Fitting a nanobody to a cupin domain protein

An arginine sits directly after a glutamate in one loop of the target, placing opposite charges side by side. The target is an (S)-ureidoglycine aminohydrolase cupin domain-containing protein from Hyphomicrobiales, possibly just one domain of it. Nothing here is measured in a lab: every structure and every outcome is a computer prediction.

Target sequence: MQTNLLTFSLEGVAPRLDAPGERRLAGDPQFRIWNLERAADGRVASGVWETTPGKWRSIYAGKWEFCTIVSGSLTITEDDQEPVVYRVGDSFVIRDGFQGTWEAEEITRKHYVVHLAAPA

Starting nanobody: QVKLEESGGGSVQTGGSLRLTCAASGRTSSIKVVGWFRQAPGKEREFVSGINFGFDLTGYADSVKGRFTISRDNAKNTVDLQMNSLKPEDTAIYYCAASLLDISPGAEREYAYWGQGTQVTVSS

Predicted complex (target, then binder):
């Protein structure tokens, strides 16, 4: 019987493998993504994301994301702004319209909630 | 370097079904989002459906929700649009598009790669 409480667990869950591709700026970052929850008719996803070291460009268009760092660290720099370093236990939101870079100097893992806006 | 080819277009009567296929070639592992758009004569191009691969999330325009289903086949590098219960209003050129950015499927301006389009005609 399905319950209405979901505990995040990676046991028995295969990650999706991904990489920045042409958005890569430095290193060879490789992503692992465990999509653990989908809600709101598929417009919301929540789970665990992990990267190896590297730097890449990121653009948010129709996308909103809440993040908490659970291991490692992550430097996020919005264009024309000062870099911000996030460490274990830090939380942040990336809003629609963000353009900038992400950088990890070590293996970094975060929990996330992503909302994708309804099509215009 | 991504190339997209649409297939499956054609003519059907109202109530009929068609299945469109978008076949990707080139650097397909870099694709993060695939979308279907359509343009009827004299109208602006509009979003139909799309899939964000990174979060395994799909989106549909209200006008097609419940009638159209988007799906992907990783082994074949294809994304299909199953179109059921077709109406004359669905008549348009349907375009497949792809983005290397992890965006909402409806963010049309962020799609860098576009197919040539395939005609869908729905008669009364």
């Amino acid at each position: 019987m399905q319950t209405n409480l979901l505990t995040f667990s990676l046991e028995g869950v295969a990650p999706r493998l991904d990489a920045p591709g042409e958005r890569r700026l430095a290193g060879d970052p490789q992503f692992r993504i465990w999509n653990l929850e989908r809600a709101a008719d598929g417009r919301v996803a929540s789970g665990v994301w992990e990267t190896t070291p590297g730097k890449w460009r990121s653009i948010y268009a129709g996308k909103w994301e809440f993040c908490t760092i659970v291991s490692g660290s992550l430097t996020i720099t919005e264009d024309d702004q000062e870099p911000v370093v996030y460490r274990v236990g830090d939380s942040f939101v990336i809003r629609d319209g963000f353009q900038g870079t992400w950088e990890a100097e070590e293996i970094t893992r975060k929990h996330y909630v992503v909302h994708l806006a309804a099509p215009a | 370097q991504v190339k997209l080819e649409e297939s499956g277009g054609g003519s059907v009567q109202t109530g009929g079904s068609l299945r469109l296929t978008c076949a990707a070639s080139g650097r397909t592992s870099s694709i993060k989002v695939v979308g279907w758009f359509r343009q009827a004569p004299g109208k602006e191009r509009e979003f139909v459906s799309g899939i964000n691969f990174g979060f395994d999330l799909t989106g549909y325009a209200d006008s097609v929700k419940g009638r159209f289903t988007i799906s992907r086949d990783n082994a074949k590098n294809t994304v299909d649009l199953q179109m059921n219960s077709l109406k004359p209003e669905d008549t348009a050129i349907y375009y497949c598009a792809a983005s290397l950015l992890d965006i909402s499927p409806g963010a049309e301006r962020e799609y860098a790669y576009w197919g040539q389009g395939t005609q869908v005609t729905v008669s009364s």

The binder is a 124-residue nanobody with three binding loops, CDR1 to CDR3, numbered sequentially rather than by an antibody scheme. Each variant is made from, and compared with, the best design so far, called the reference. The first reference is the starting nanobody, which has no reliably modelled position on the target.

1. Does asparagine in place of the binder's Phe55, in CDR2, weaken the interaction with the target? Yes, the predicted interaction weakens. A large aromatic ring gives way to a small polar amide, but neither version docks convincingly, so no particular contact can be blamed. The starting design remains the reference.

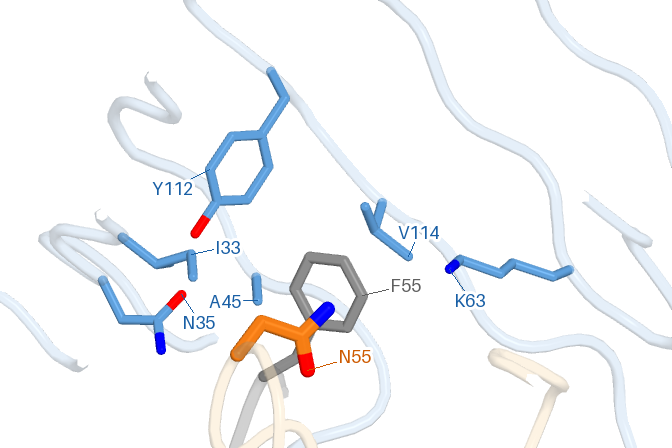
Asparagine in place of Phe55 near target Ala45, Lys63, Tyr112 and Val114, with the old side chain gray, the new one orange and target residues blue. Each close-up shows one of several predicted models, with close polar atoms joined by dashes; the discussion ignores those that don't recur across predictions.

2. Is binding impaired by glycine in place of Asp56 together with aspartate in place of Thr58? No, predicted binding is about the same. The pair moves a negative charge a short way along CDR2 and allows the backbone more freedom. The binder's placement is still uncertain, and neither substitution is kept.

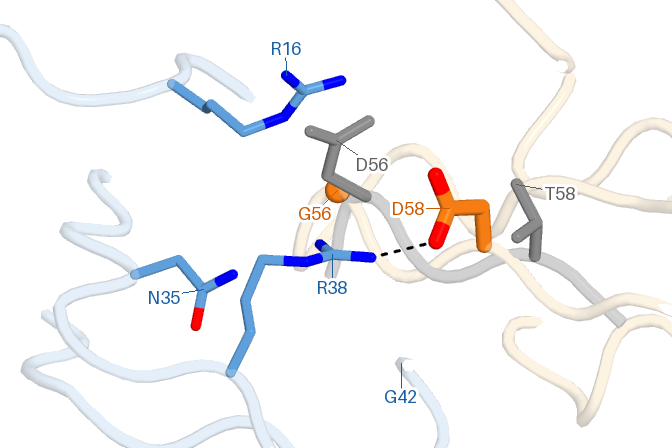
Glycine in place of Asp56 and aspartate in place of Thr58, with target Arg16, Asn35, Arg38 and Gly42.

3. How does aspartate in place of Phe55, with serine in place of Ala107 in CDR3, look for binding? Poor; predicted binding deteriorates. Both substitutions make the loops more polar, and the first adds a charge. With no dependable model of the complex before or after, their effects cannot be separated, and both are dropped.

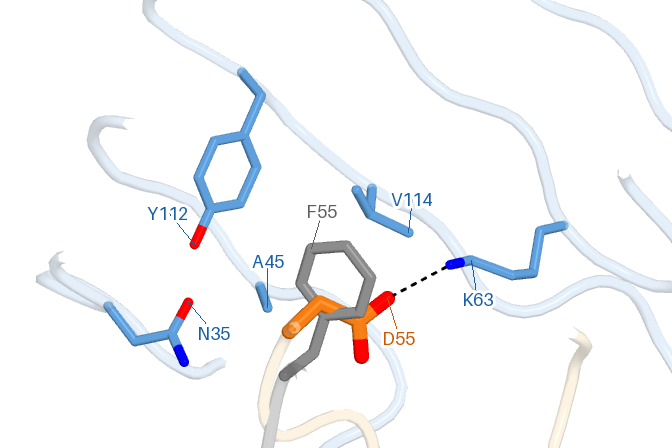
Aspartate in place of Phe55, with target Asn35, Ala45, Lys63, Tyr112 and Val114.

4. Would phenylalanine in place of Asn52 and lysine in place of Phe55 strengthen the binder's grip? No, the modelled grip weakens. CDR2 gains a ring at one position and trades a ring for a positive charge at another. There are no trustworthy contacts to explain the decline, and the reference stands.

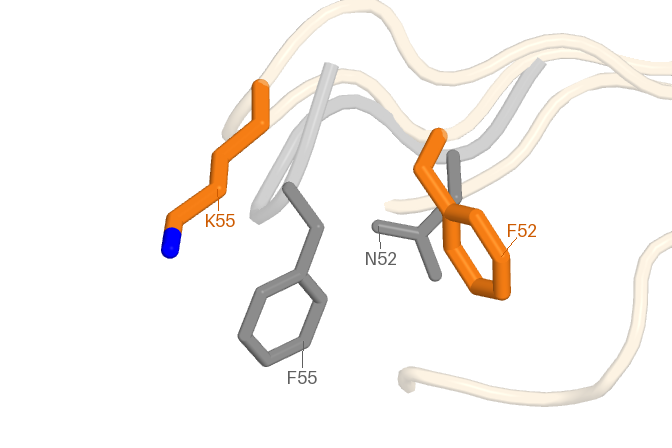
Phenylalanine in place of Asn52 and lysine in place of Phe55, with the old binder laid onto the new pose and no target residue close enough to draw.

5. Is the effect on affinity of tryptophan in place of Phe53, plus aspartate in place of Gly54, positive, negative or null? Negative, by prediction. The larger ring needs more room, and losing glycine restricts how CDR2 can bend. Either might matter, but the docking is too uncertain to tell, and the pair is set aside.

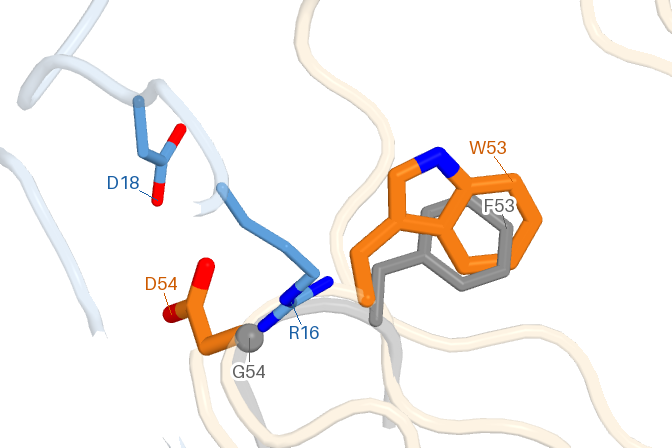
Tryptophan in place of Phe53 and aspartate in place of Gly54, with target Arg16 and Asp18.

6. If glutamine in place of Phe55 and arginine in place of Leu57 were adopted, would they be worth keeping? No, computed binding declines. Two hydrophobic CDR2 side chains become polar at once, and the binder still finds no settled position. Neither can be blamed alone, and the starting design stays the reference.

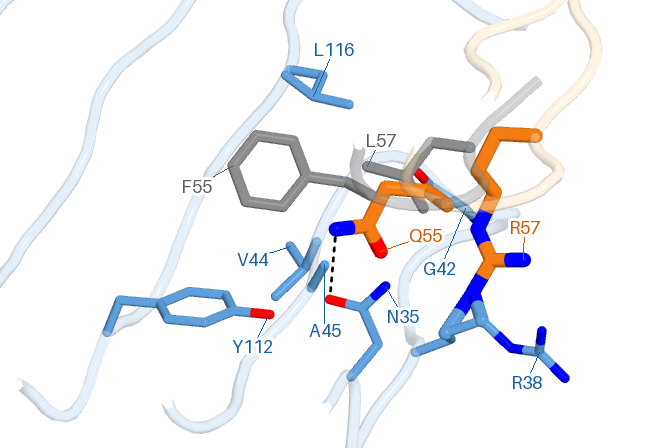
Glutamine in place of Phe55 and arginine in place of Leu57, with target Asn35, Arg38, Ala45, Tyr112 and Leu116.

7. Do phenylalanine in place of Ser29, in CDR1, and tyrosine in place of Leu100, in CDR3, weaken the interaction? No, the predicted interaction tightens, and the binder now docks in a credible position. Tyr100 lies against the target's Glu22, while Phe29 makes no lasting contact with the target. A broad ring with a polar tip plausibly suits this charged loop better than leucine, though an indirect contribution from Phe29 cannot be excluded. Both substitutions enter the new reference.

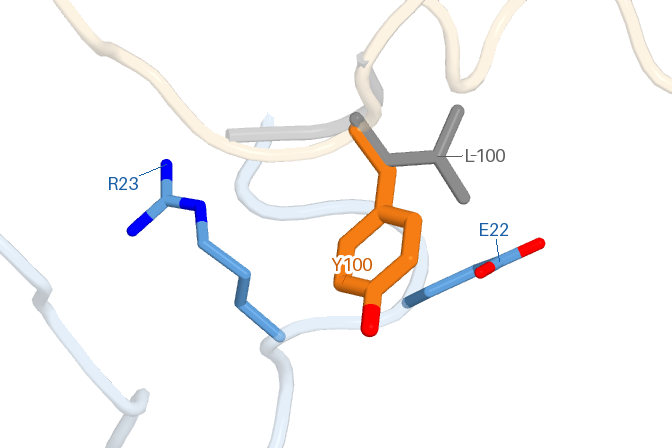
Tyrosine in place of Leu100, with target Glu22 and Arg23.

8. Is binding impaired by arginine in place of Gly106, in CDR3? No, it is preserved in the prediction. Glycine only grazes the target's Pro119, whereas arginine rests against it. Meanwhile the binder's Phe47 loses its contact with Pro119, Phe55 leaves target Lys63, and Ser104 loses a hydrogen bond to the backbone of target Ala117. Gain and losses may cancel, and the reference keeps its glycine.

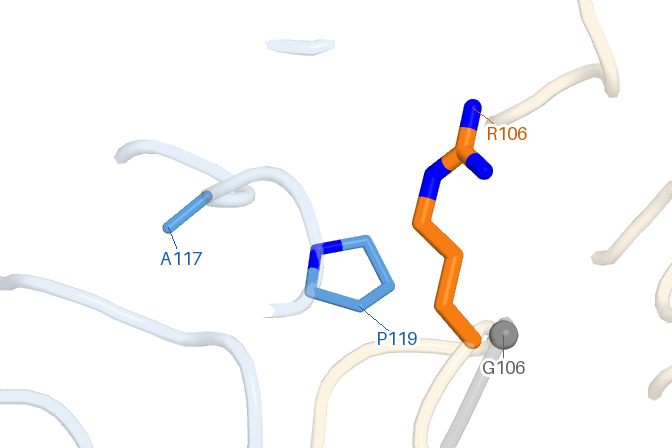
Arginine in place of Gly106, with target Ala117 and Pro119.

9. How does methionine in place of Leu101, with proline in place of Gly106, look for binding? Very poor; predicted binding deteriorates sharply. In the reference, Leu101 lies against the target's Arg23 and Ile59 and Gly106 brushes Pro119, but the variant has no reliable placement. Proline may force an unsuitable bend in CDR3, or methionine may fit badly. The variant cannot distinguish these possibilities, and both substitutions are discarded.

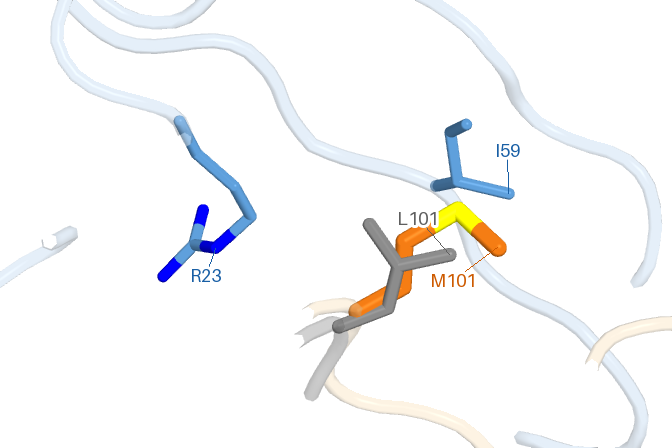
Methionine in place of Leu101, with target Arg23 and Ile59.

10. Would tryptophan in place of both Lys32, in CDR1, and Phe55 strengthen the grip? No, the modelled grip weakens. In the reference, Lys32 forms a salt bridge with the target's Asp18 and a hydrogen bond to the backbone of Ala19, while Phe55 nestles against target Ala45, Lys63, Tyr112 and Val114. The variant no longer docks convincingly. A lost charge pair and an oversized ring are both plausible causes, and the reference is unchanged.

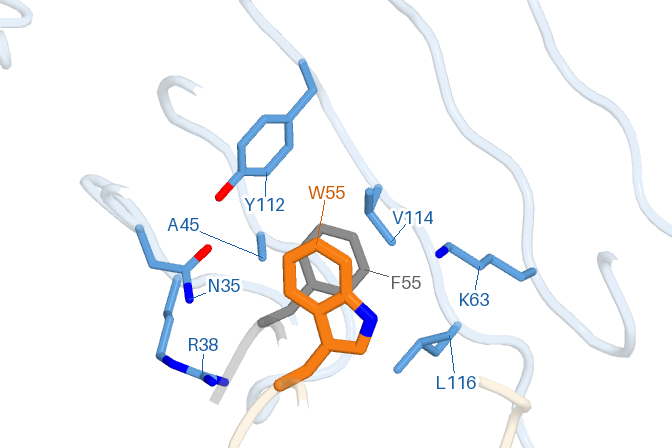
Tryptophan in place of Phe55, with target Ala45, Lys63, Tyr112, Val114 and Leu116.

11. Is the effect on affinity of asparagine in place of Glu110, in CDR3, positive, negative or null? Null, as computed. Glutamate leans on the target's Ala61, and the shorter, neutral asparagine only skims Ile59 and Ala61. Neither the charge nor that contact seems to contribute much, and the substitution is not kept.

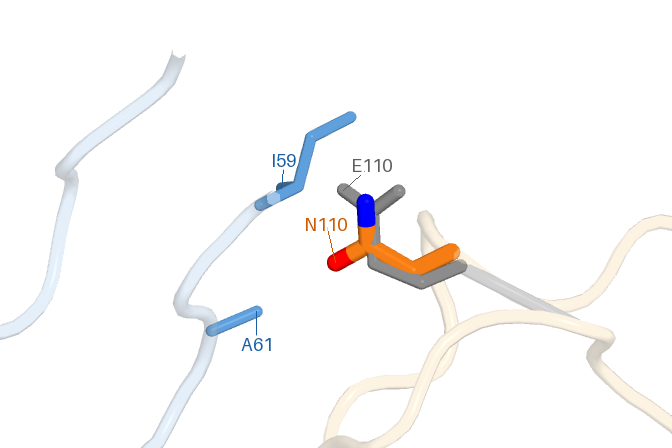
Asparagine in place of Glu110, with target Ile59 and Ala61.

12. If aspartate in place of Leu101 and histidine in place of Tyr113, both in CDR3, were adopted, would they be worth keeping? Yes, predicted binding improves greatly. Like leucine, Asp101 lies against the target's Arg23 and Ile59, but it adds a salt bridge to Arg23 and a hydrogen bond to the Ile59 backbone. His113 gives up the tyrosine's hydrogen bond to target Glu22 and has no steady contact. Glu22 instead gains a salt bridge from the binder's Arg27, along with packing and a hydrogen bond to its backbone from Ser30. Elsewhere, the binder's Phe55 and Asp102 lose their contacts with target Lys63. Matching Arg23 with an acid is an attractive explanation, but histidine may also help by freeing Glu22 for CDR1. The pair is carried forward together.

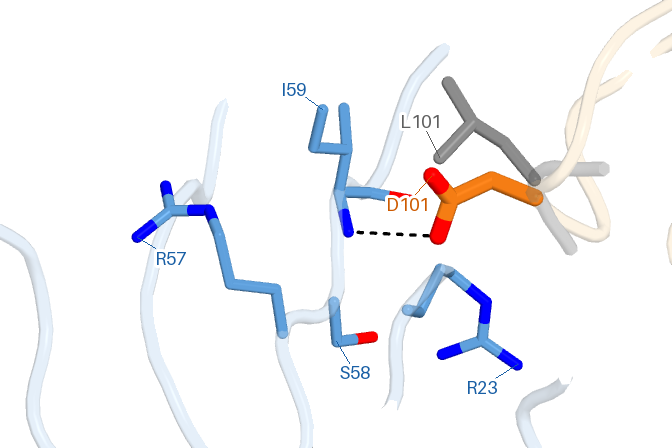
Aspartate in place of Leu101, with target Arg23, Arg57, Ser58 and Ile59.

13. Does tyrosine in place of Ser104, in CDR3, weaken the interaction? Yes, the predicted interaction weakens severely. Both residues form a backbone-to-backbone hydrogen bond with the target's Ala61 and touch Gly62. Tyrosine adds packing against target Leu116, Ala117 and Ala118, but loses serine's hydrogen bond to the Ala117 backbone, and the binder shifts. The backbones of its Phe53 and Phe55 gain hydrogen bonds to target Arg16 and Asn35, and Phe55 regains Lys63, while Ser30 leaves target Glu22 and Phe47 leaves Pro119. The ring seems too bulky for the original fit, and the new contacts do not compensate. Serine stays.

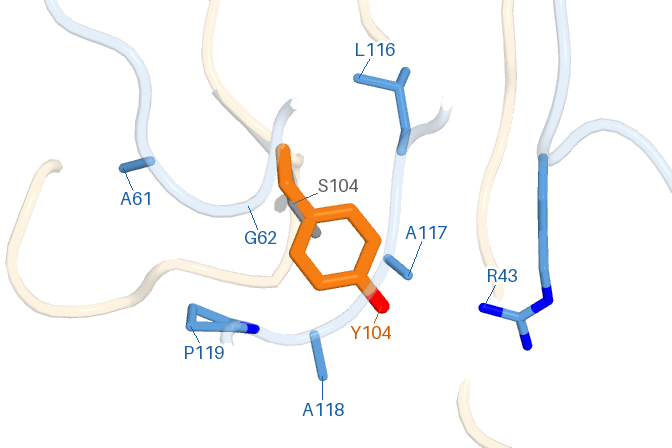
Tyrosine in place of Ser104, with target Ala61, Gly62, Leu116, Ala117 and Ala118.

14. Is binding impaired by glutamine in place of Phe55, this time alone? No, predicted binding is preserved. Phenylalanine rests on the target's Ala45, Val114 and Leu116. Gln55 keeps Ala45 and Leu116, and adds hydrogen bonds from its backbone to target Arg38 and to the backbone of target Gly42. The binder's Asn52 also reaches Leu116. These gains may offset the lost ring, which appears dispensable in this reference, although every earlier variant that replaced it fared worse. With no clear advantage to glutamine, Phe55 is retained.

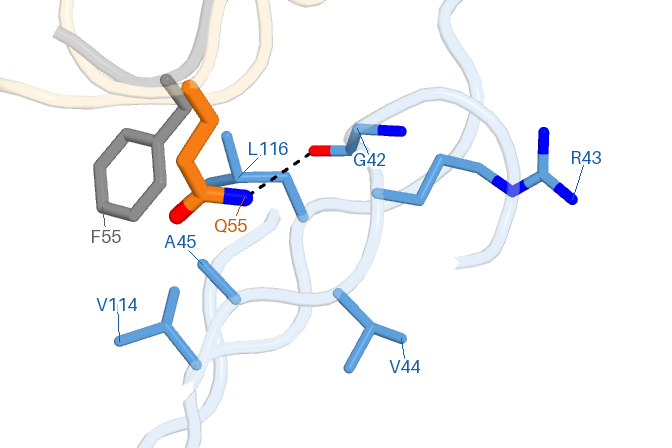
Glutamine in place of Phe55, with target Gly42, Ala45, Val114 and Leu116.

15. How does glycine in place of Glu110 look for binding? Very promising: predicted binding improves greatly. Glutamate presses on the target's Ile59 and Ala61, whereas glycine hardly reaches Ala61, and the binder's neighboring Arg109 now settles against that alanine. The binder's Ser30 stops packing on target Glu22, and Lys32 loses its hydrogen bond to the backbone of target Ala19. The contacts alone do not explain so large a gain. Since asparagine made no difference in an earlier reference, extra room or backbone freedom is a likelier cause than removal of the charge. Gly110 is kept.

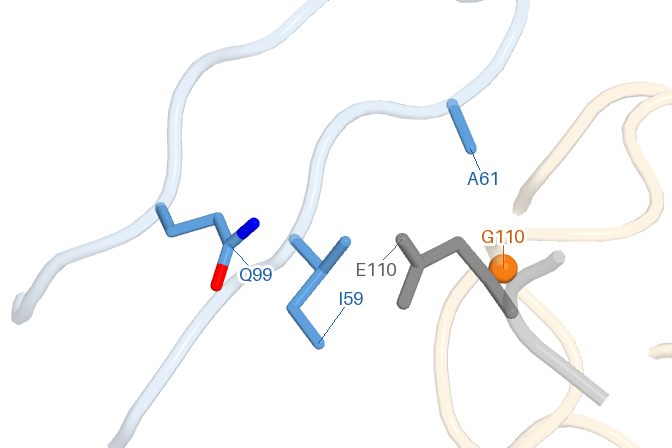
Glycine in place of Glu110, with target Ile59, Ala61 and Gln99.

This last variant is the best overall, with a confidently modelled interface and far better predicted binding than the start. It carries Phe29, Tyr100, Asp101, Gly110 and His113.

Final nanobody: QVKLEESGGGSVQTGGSLRLTCAASGRTFSIKVVGWFRQAPGKEREFVSGINFGFDLTGYADSVKGRFTISRDNAKNTVDLQMNSLKPEDTAIYYCAASYDDISPGAERGYAHWGQGTQVTVSS

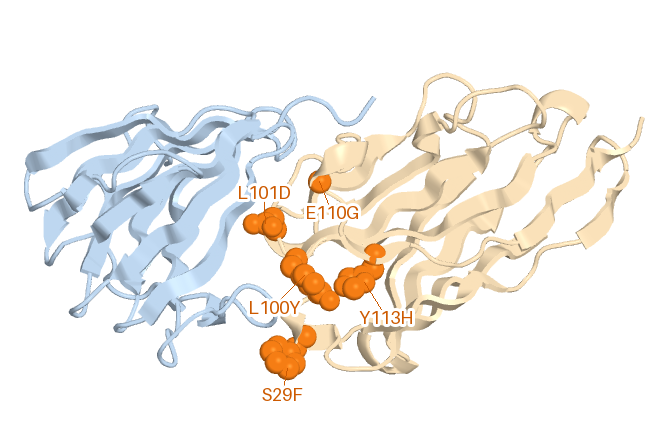
The whole final complex, with the target pale blue, the binder pale orange and side chains that differ from the start as orange spheres.

What does this target want from a binder? Around its charged residues, the predictions favor complementary partners: the binder's Asp101 for target Arg23, Arg27 for Glu22, Lys32 for Asp18 and Arg109 for Asp96, with the Tyr100 ring lying along Glu22 and Arg23. The match is imperfect, since the binder's Asp102 sits near the like-charged target Asp18.

Along the target's Ile59 to Gly62, they favor a close-fitting CDR3, with small, hydrogen-bonding serine at 104 and glycine at 110. The target's nonpolar Ala45, Val114, Leu116 and Pro119 are covered mainly by the binder's hydrophobic Phe55, Leu57, Pro105 and framework Phe47, though glutamine serves about as well at 55 in a well-docked design. Several of these binder positions are never varied, so their roles rest on modelled contacts alone.

The predictions argue against a bulky ring at 104, methionine at 101 combined with proline at 106, and tryptophan at both 32 and 55. They also caution against adding bulk just to touch more of the target, because a new contact can come at the cost of existing ones.